# Reshaping a nanobody against a bacterial thioredoxin

The target is a bacterial thiol reductase thioredoxin, from a family of small proteins known for thiol–disulfide exchange. The site spans part of a helix, the loop that follows it and the nearby edge of the β-sheet, a surface that mixes charged side chains, hydrophobic ones and exposed backbone.

Target sequence: MPMMSLLKYLEGRMSSIKIIHCTSSSCGVCTSLTPKLSKLSEGLGIDYEEVDVTVSNSEAIKYRVLSAPTILLMVEGKEYLRENGYISLDKFKDKILRVKSLMDE

Starting nanobody sequence: QVQLVESGGGLVQPGGSLRLSCVDSRSISNIYSGNWYRQAPGKERELVAALYSGQPPQYADSVKGRFTISRDNAKNTVYLQMRDLKPEDTAVYYCNLGEFGDFDNDPWGQGTQVTVSS

The two are predicted to dock like this:
Amino acid sequence: MPMMSLLKYLEGRMSSIKIIHCTSSSCGVCTSLTPKLSKLSEGLGIDYEEVDVTVSNSEAIKYRVLSAPTILLMVEGKEYLRENGYISLDKFKDKILRVKSLMDE
Amino acid sequence: QVQLVESGGGLVQPGGSLRLSCVDSRSISNIYSGNWYRQAPGKERELVAALYSGQPPQYADSVKGRFTISRDNAKNTVYLQMRDLKPEDTAVYYCNLGEFGDFDNDPWGQGTQVTVSS
């Protein structure tokens, strides 16, 4: 299976797109948003991670987040965009698809 | 690094006010992000205020209602207006600011000292 290295490399590049959902223990909206974001990430074949910024000062500093919910779109470890609070999942998906298109060009 | 300068710190009495400035002379056409951090001796650095394009300002609980972050895109400057200062606000204040997508390389300035003491 050495010839699969190229395909795994390309899959690795697609998995370099990640949604970070910055949450807090007091964020009621976060519980309803998590399943929607998880489903969106699965449908697009990208990674999803939750980070509780009220438990870890280092994570709050790393992601530069003071409030929840905050949604980050990460591309190759760099923040491409962020959204606080309200999320239009259709618009957010469109932005992800635009990013994927730019990576392929 | 060399293009990012914090200023406006100083010695102030409790209850006083200071306005910090973070100036970037790089060819940034629009500031996407501005952040203020502080670090007191023996403490971890903490994020105190954040301003991102198209979103409301965010503040640490310890400074809400007293600090205001703002920006002036024409001057490539982000401000931190501090009011009702307390001894616990004593720290070196650092800023960063950047263009869209430049977060991994955002420079840290040298910082500006704020000392609140009678």
């Amino acid at each position: 299976m050495p010839m699969m290295s190229l395909l795994k490399y390309l899959e690795g590049r697609m998995s370099s797109i990640k949604i970070i959902h910055c949450t807090s223990s007091s964020c009621g909206v976060c519980t309803s948003l998590t399943p929607k974001l998880s489903k969106l990430s699965e449908g697009l074949g990208i990674d999803y991670e939750e980070v509780d910024v009220t438990v870890s000062n280092s994570e709050a500093i790393k992601y530069r987040v003071l409030s929840a919910p905050t949604i980050l779109l990460m591309v190759e470890g760099k923040e491409y965009l962020r959204e606080n609070g309200y999320i239009s999942l259709d618009k957010f998906k469109d932005k992800i698809l635009r990013v994927k298109s730019l990576m392929d060009e | 690094q060399v293009q990012l300068v914090e200023s406006g710190g100083g010695l102030v009495q409790p209850g006083g006010s200071l306005r910090l400035s973070c100036v970037d002379s790089r060819s940034i056409s629009n500031i996407y992000s501005g952040n203020w951090y502080r670090q007191a001796p023996g403490k971890e650095r903490e994020l105190v205020a954040a301003l991102y394009s198209g979103q409301p300002p965010q503040y640490a609980d310890s400074v809400k209602g007293r600090f205001t972050i703002s920006r002036d895109n024409a001057k490539n400057t982000v401000y931190l207006q501090m009011r009702d200062l307390k001894p616990e606000d004593t720290a070196v204040y650092y800023c960063n600011l950047g263009e869209f997508g430049d977060f991994d390389n955002d420079p840290w300035g040298q910082g500006t000292q704020v000392t609140v003491s009678s």

All structures and outcomes here are computed predictions, and none has been tested at the bench. Residues are numbered sequentially along each chain, without an antibody numbering scheme.

In the starting complex, the nanobody's framework residues Glu44 and Arg45 hydrogen-bond to target Asn57, and its Leu47 rests on target Arg64 and Leu66. CDR2 meets target Leu66, Ser67, Arg82 and Asn84, while CDR3 lies along target Lys78, Glu79 and Tyr80.

## 1. Position 98

Changing binder glycine 98 to arginine ranks far worse than the start. This CDR3 glycine has no consistent contact with the target, yet the variant cannot be placed reliably. The loop may need glycine's flexibility or small size, though the contacts cannot tell us.

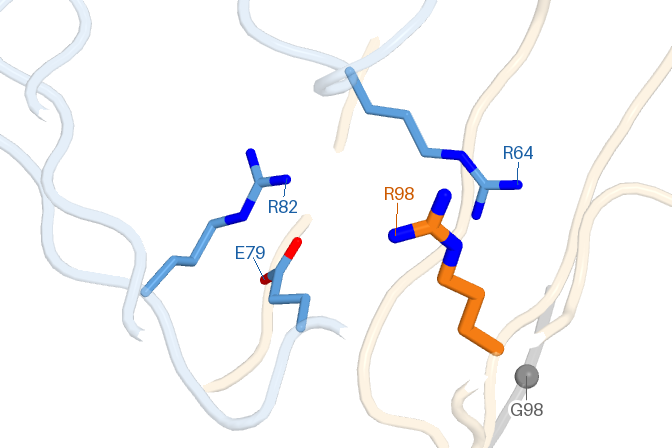
Glycine 98 to arginine is overlaid on the earlier pose near target Arg64, Glu79 and Arg82, with the old residue gray, the new one orange and the target blue. Throughout, dashed lines are the polar contacts of just the one model drawn; the discussion ignores those that don't recur across predictions.

## 2. Positions 52, 103 and 106

Together, tyrosine 52 to valine, phenylalanine 103 to tyrosine and aspartate 106 to lysine are predicted to weaken binding. In the start, binder Tyr52 hydrogen-bonds to and leans on target Arg82, Phe103 lies against target Glu79, and Asp106 has no steady partner. The variant's pose is uncertain, and no single edit can be blamed.

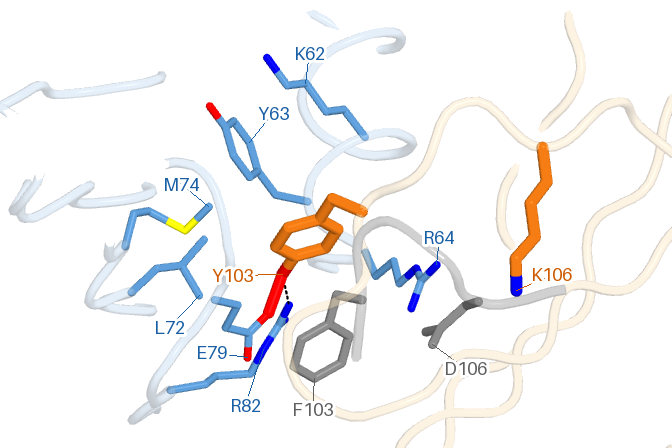
Phenylalanine 103 to tyrosine and aspartate 106 to lysine appear with target residues including Arg64, Glu79 and Arg82.

## 3. Position 52

The single edit of tyrosine 52 to tryptophan ranks worse, so the start remains the running best. It trades a ring that hydrogen-bonds to target Arg82 for a larger one with no hydroxyl, and no dependable pose emerges. The indole may be too bulky for this spot in CDR2.

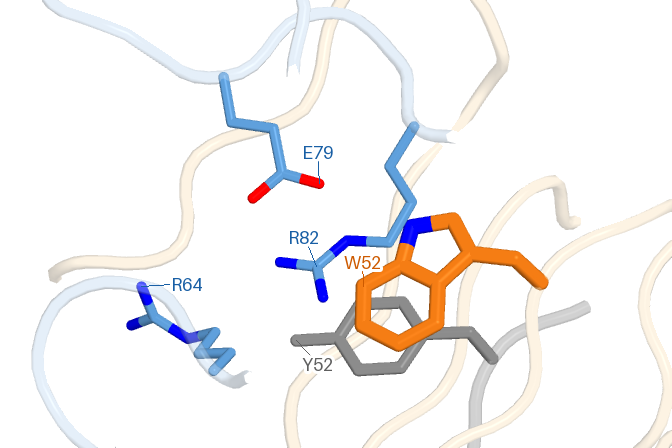
Tyrosine 52 to tryptophan is shown beside target Arg64, Glu79 and Arg82.

## 4. Positions 101, 104 and 106

Combining glycine 101 to glutamate, aspartate 104 to isoleucine and aspartate 106 to arginine is computed to be strongly unfavorable. Beforehand, binder Gly101 grazes target Glu79 and Asp104 sits against target Lys78; afterwards, the binding mode is unresolved. Putting an acid beside Glu79 and removing one beside Lys78 could both hurt, but the effects cannot be separated.

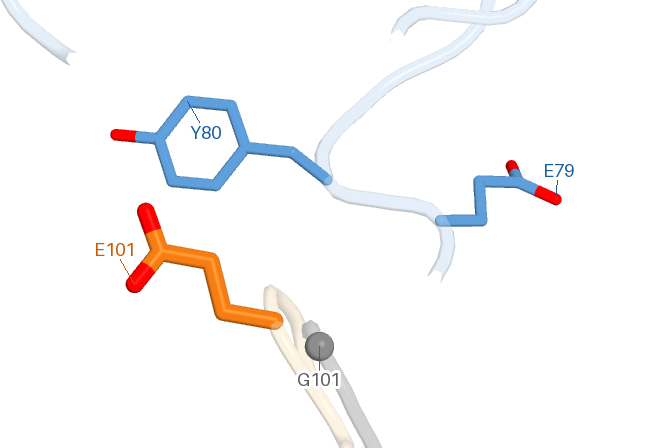
Glycine 101 to glutamate is superimposed on the earlier pose, next to target Glu79 and Tyr80.

## 5. Positions 50, 59 and 103

A variant with alanine 50 to asparagine, tyrosine 59 to leucine and phenylalanine 103 to isoleucine ranks better and becomes the running best. Where binder Ala50 only brushes target Leu66, the amide of Asn50 hydrogen-bonds to the backbone of target Arg64. Binder Ile103 keeps the packing on target Glu79 and adds a bond from its own backbone to Arg64. Position 59 stays marginal to target Leu66.

Elsewhere in CDR2, Pro56 settles on target Asn84, and Gln58 gains packing on target Ser67 and a hydrogen bond to Thr70. The loop seems better seated, though the credit belongs to the three edits as a set.

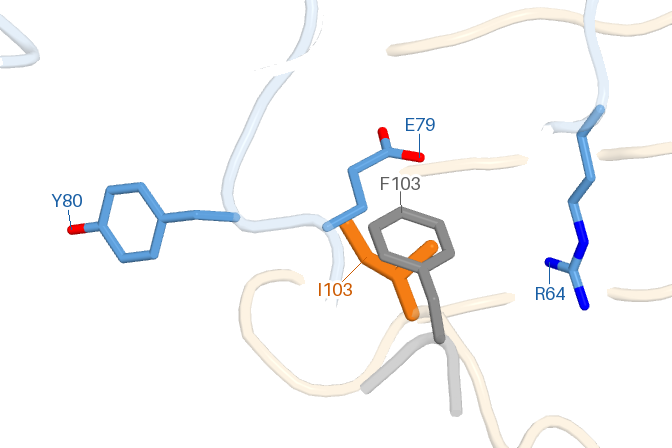
Phenylalanine 103 to isoleucine is drawn with target Arg64, Glu79 and Tyr80.

## 6. Position 52

Changing tyrosine 52 to threonine is predicted to strengthen binding, and the edit is carried forward. Thr52 still packs against target Arg82 but gives up the hydrogen bond, and binder Asn50 switches from the Arg64 backbone to Arg82. Binder Tyr32 gains a bond to target Glu79 as Ile103 leaves that residue, and binder Leu47 reaches target Val65. The smaller side chain probably lets its neighbors engage the target.

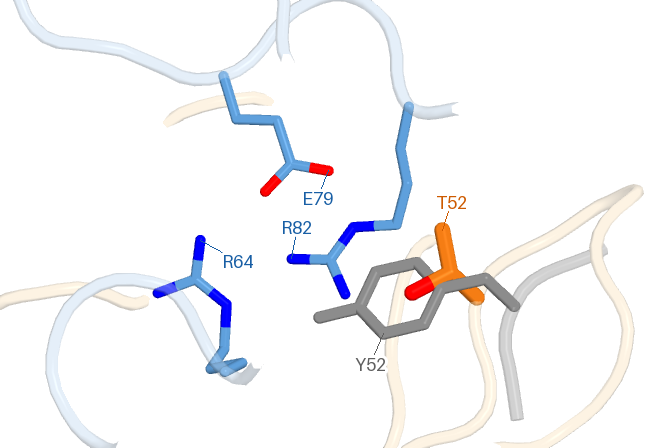
Tyrosine 52 to threonine is seen among target Arg64, Glu79 and Arg82.

## 7. Position 56

With proline 56 to isoleucine, the design ranks far below the running best. Binder Pro56 both rests on target Asn84 and hydrogen-bonds to it through its backbone, whereas Ile56 hardly reaches it. Binder Asn50, Gln55 and Gln58 each lose a contact too, suggesting that proline's rigid ring holds CDR2 in shape.

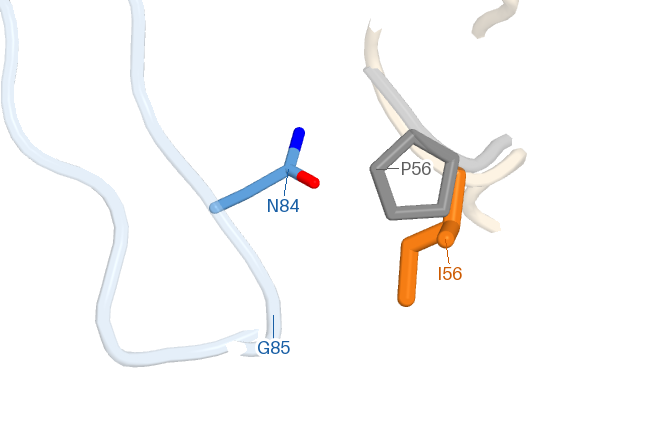
Proline 56 to isoleucine is shown by target Asn84 and Gly85.

## 8. Position 50

Reverting asparagine 50 to alanine is computed to be highly unfavorable. A methyl group cannot hydrogen-bond to target Arg82, and it only skims Arg64 and Leu66. The bonds from binder Pro56 to target Asn84 and from binder Gln58 to target Thr70 also go. This isolates Asn50 as important to the running best.

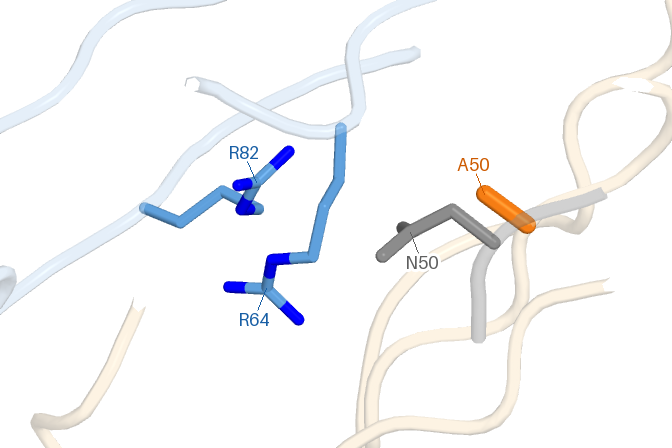
Asparagine 50 to alanine appears with target Arg64 and Arg82.

## 9. Position 100

The edit of phenylalanine 100 to isoleucine ranks better, giving a new running best. By this stage binder Phe100 makes only glancing contact with target Glu79 and Tyr80, while Ile100 packs against Tyr80. A compact, branched hydrophobe apparently fits against that ring more readily from this part of CDR3.

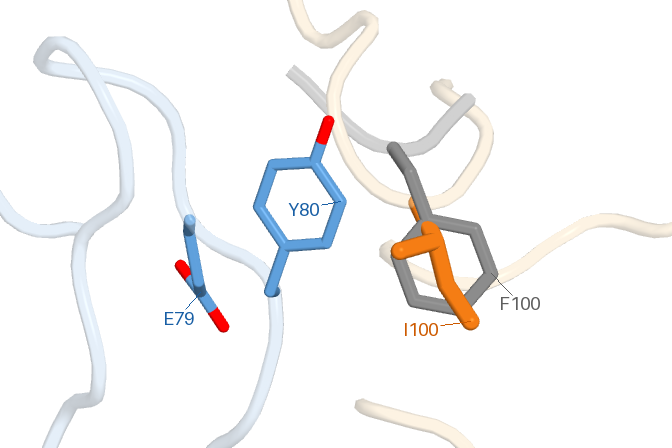
Phenylalanine 100 to isoleucine is drawn beside target Glu79 and Tyr80.

## 10. Position 35

Changing asparagine 35 to tyrosine is predicted to weaken binding greatly. Either side chain lies against target Arg64, but with tyrosine, binder Asn50 turns from target Arg82 back to the Arg64 backbone, and binder Gln58 loses its packing on target Ser67. The larger CDR1 residue may be crowding CDR2.

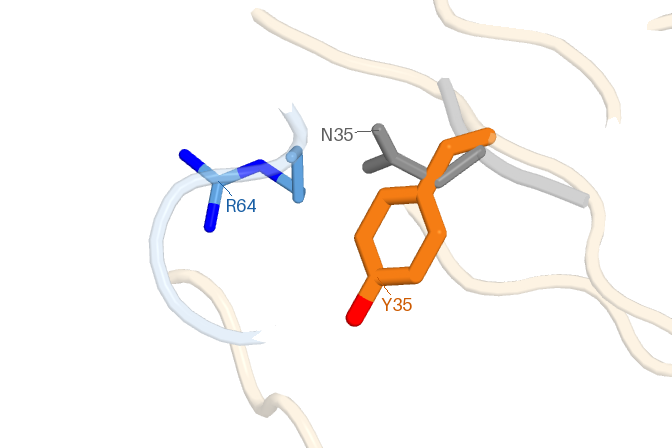
Asparagine 35 to tyrosine is shown against target Arg64.

## 11. Positions 52, 55 and 103

Threonine 52 to tyrosine, glutamine 55 to serine and isoleucine 103 to phenylalanine together rank far worse. Binder Gln55 stretches along target Arg82, Glu83 and Asn84, while the short Ser55 keeps only the bond to the Arg82 backbone. Both restored rings find partners, Tyr52 on target Arg82 and Phe103 on target Arg64 and Glu79, but binder Asn50 and Pro56 lose their bonds to Arg82 and Asn84. New hydrogen bonds to Arg64 evidently do not compensate.

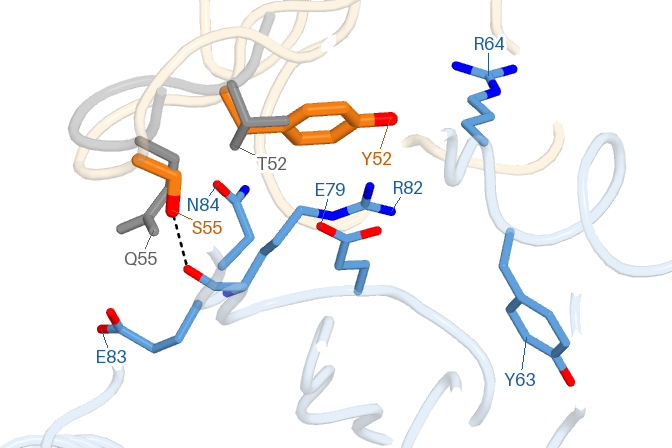
Glutamine 55 to serine and threonine 52 to tyrosine appear with target residues including Arg82, Glu83 and Asn84.

## 12. Positions 52, 101 and 104

The combination of threonine 52 to isoleucine, glycine 101 to leucine and aspartate 104 to asparagine is computed to be very unfavorable. In the running best, binder Gly101 pairs backbone to backbone with target Glu79, a contact Leu101 lacks. Ile52 still touches target Arg82, and position 104 stays free. The whole pose shifts, and binder Tyr32 and Asn50 lose their bonds to Arg82. Losing glycine's flexibility is one plausible cause, untested on its own.

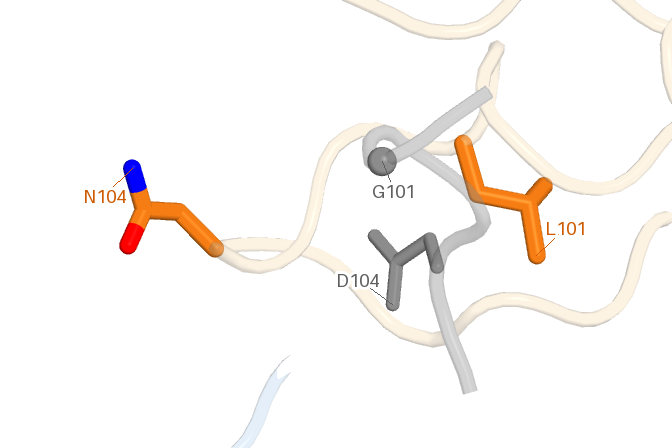
Glycine 101 to leucine and aspartate 104 to asparagine are shown with the old binder overlaid on the new pose.

## 13. Position 52

Changing threonine 52 to aspartate ranks far worse. Thr52 rests on target Arg82, so an acid might seem a natural partner, yet the variant has no trustworthy pose. Target Glu79 is also nearby, and repulsion from it or the cost of burying a charge could outweigh any attraction.

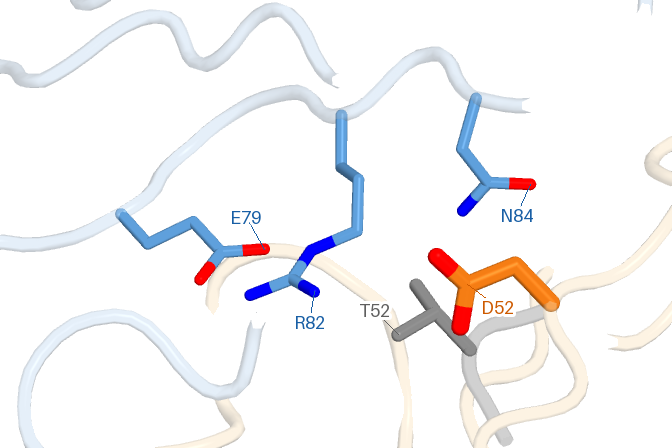
Threonine 52 to aspartate is seen with target Glu79, Arg82 and Asn84.

## 14. Position 104

The edit of aspartate 104 to valine leaves predicted binding about the same and is not kept. Although Asp104 touches target Lys78 in the starting design, neither side chain now has a lasting contact, which fits the indifference to swapping an acid for a hydrophobe.

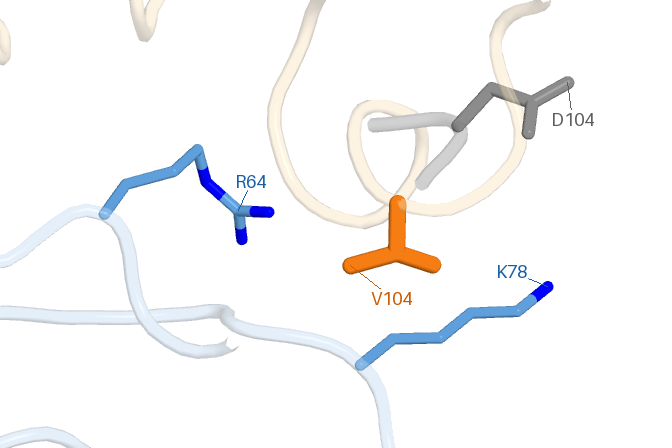
Aspartate 104 to valine is drawn with target Arg64 and Lys78.

## 15. Positions 32, 58 and 101

Tyrosine 32 to glutamate, glutamine 58 to phenylalanine and glycine 101 to aspartate are jointly predicted to weaken binding sharply, and the pose becomes uncertain. Binder Tyr32 and Gly101 both hydrogen-bond to target Glu79, so acids there may repel it. Binder Gln58 bonds to the backbone of target Leu66 and Ser67 and to the Ser67 and Thr70 side chains, which a phenyl ring cannot do. Any of these edits could be responsible.

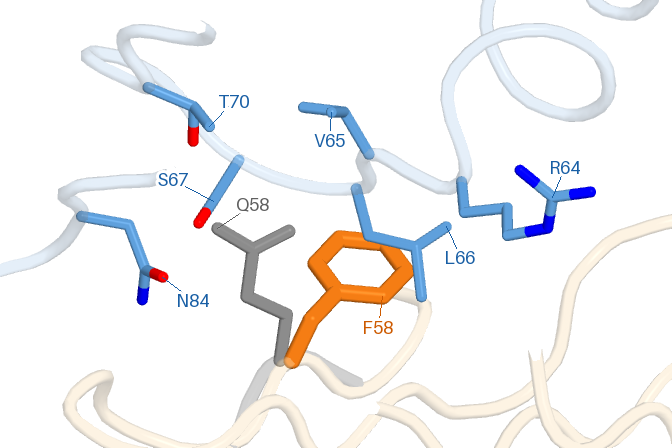
Glutamine 58 to phenylalanine is overlaid on the earlier pose near target Leu66, Ser67, Thr70 and Asn84.

## 16. Position 50

Lengthening asparagine 50 to glutamine ranks far worse. The amide now bonds to the backbone of target Arg64 instead of to Arg82, binder Gln55 stops packing on Arg82, and binder Pro56 lets go of target Asn84. Taken with the alanine variant, this suggests that the position needs both a polar group and a particular reach.

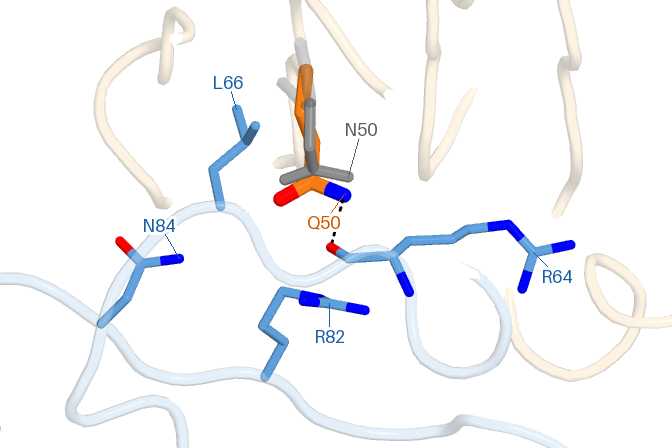
Asparagine 50 to glutamine is shown among target Arg64, Leu66, Arg82 and Asn84.

## 17. Position 32

Changing tyrosine 32 to lysine is computed to be strongly unfavorable. Binder Tyr32 lies against target Glu79 and hydrogen-bonds to both it and the Arg82 backbone. Lys32 could in principle pair with the acid but finds no stable partner, and several CDR2 contacts lapse. A new salt bridge from binder Asp106 to target Arg64 does not rescue the variant, so the tyrosine's bridging role probably matters more than charge.

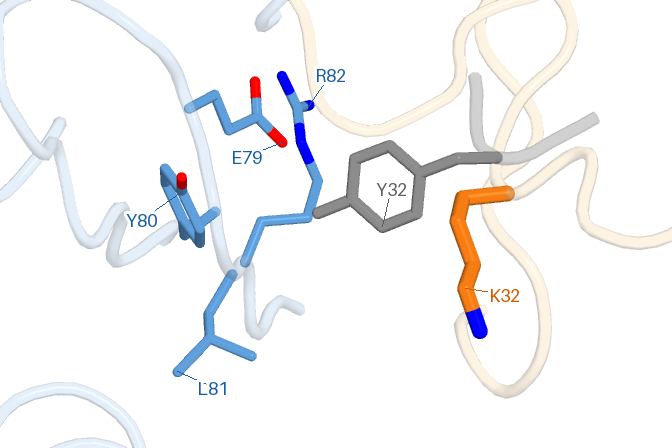
Tyrosine 32 to lysine appears alongside target Glu79, Tyr80, Leu81 and Arg82.

## 18. Positions 52, 103 and 105

A variant carrying threonine 52 to tyrosine, isoleucine 103 to proline and asparagine 105 to aspartate ranks far worse. Tyr52 regains its hydrogen bond to target Arg82, but binder Asn50 loses its own and Pro56 leaves target Asn84. At target Arg64, Pro103 offers a backbone bond in place of packing, and Asp105 keeps only faint contact where Asn105 hydrogen-bonds. The tyrosine likely contributes, given variant 6, but the CDR3 edits may too.

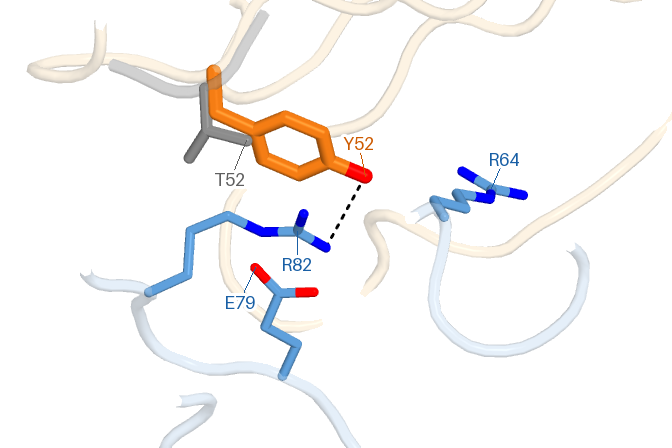
Threonine 52 to tyrosine is drawn with target Arg64, Glu79 and Arg82.

## The best design and what the target wants

The overall best is variant 9, which ranks far better than the start and has a confidently predicted interface. It carries alanine 50 to asparagine, tyrosine 52 to threonine, tyrosine 59 to leucine, phenylalanine 100 to isoleucine and phenylalanine 103 to isoleucine.

Final sequence: QVQLVESGGGLVQPGGSLRLSCVDSRSISNIYSGNWYRQAPGKERELVANLTSGQPPQLADSVKGRFTISRDNAKNTVYLQMRDLKPEDTAVYYCNLGEIGDIDNDPWGQGTQVTVSS

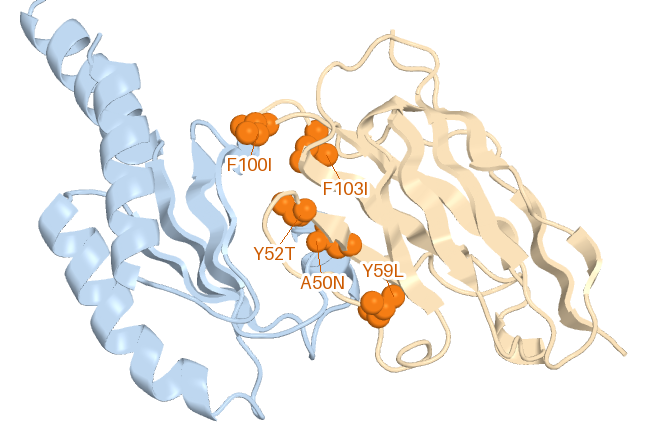
The final complex has the target in pale blue and the binder in pale orange, with side chains that differ from the start as orange spheres.

The predictions favor a binder that surrounds target Arg82 with neutral polar side chains: tyrosine at 32, asparagine at 50 and a small threonine at 52. Once the bond from Asn50 to Arg82 has formed, every much poorer variant with a defined pose lacks it. Binder Pro56 is favored against target Asn84, flanked by Gln55 and Gln58, which hydrogen-bond to exposed target backbone, though those glutamines are changed only in combination with other edits.

In CDR3, the predictions favor isoleucine at 100 against target Tyr80. With less direct evidence, they also favor Gly101 beside target Glu79, and Ile103 and Asn105 at target Arg64. The framework completes the interface, with Leu47 on the target's Arg64 to Leu66 loop, Tyr37 on target Ile61, and Glu44 and Arg45 at target Asn57. Binder position 104 appears tolerant.

The predictions argue against large rings at binder positions 35 and 52, a shorter or longer side chain at 50, and giving up Pro56 or Gly98. They also discourage adding charge just because the site is charged: Lys32 and Asp52 each look complementary to a target residue, yet both rank far below the neutral side chains they replace.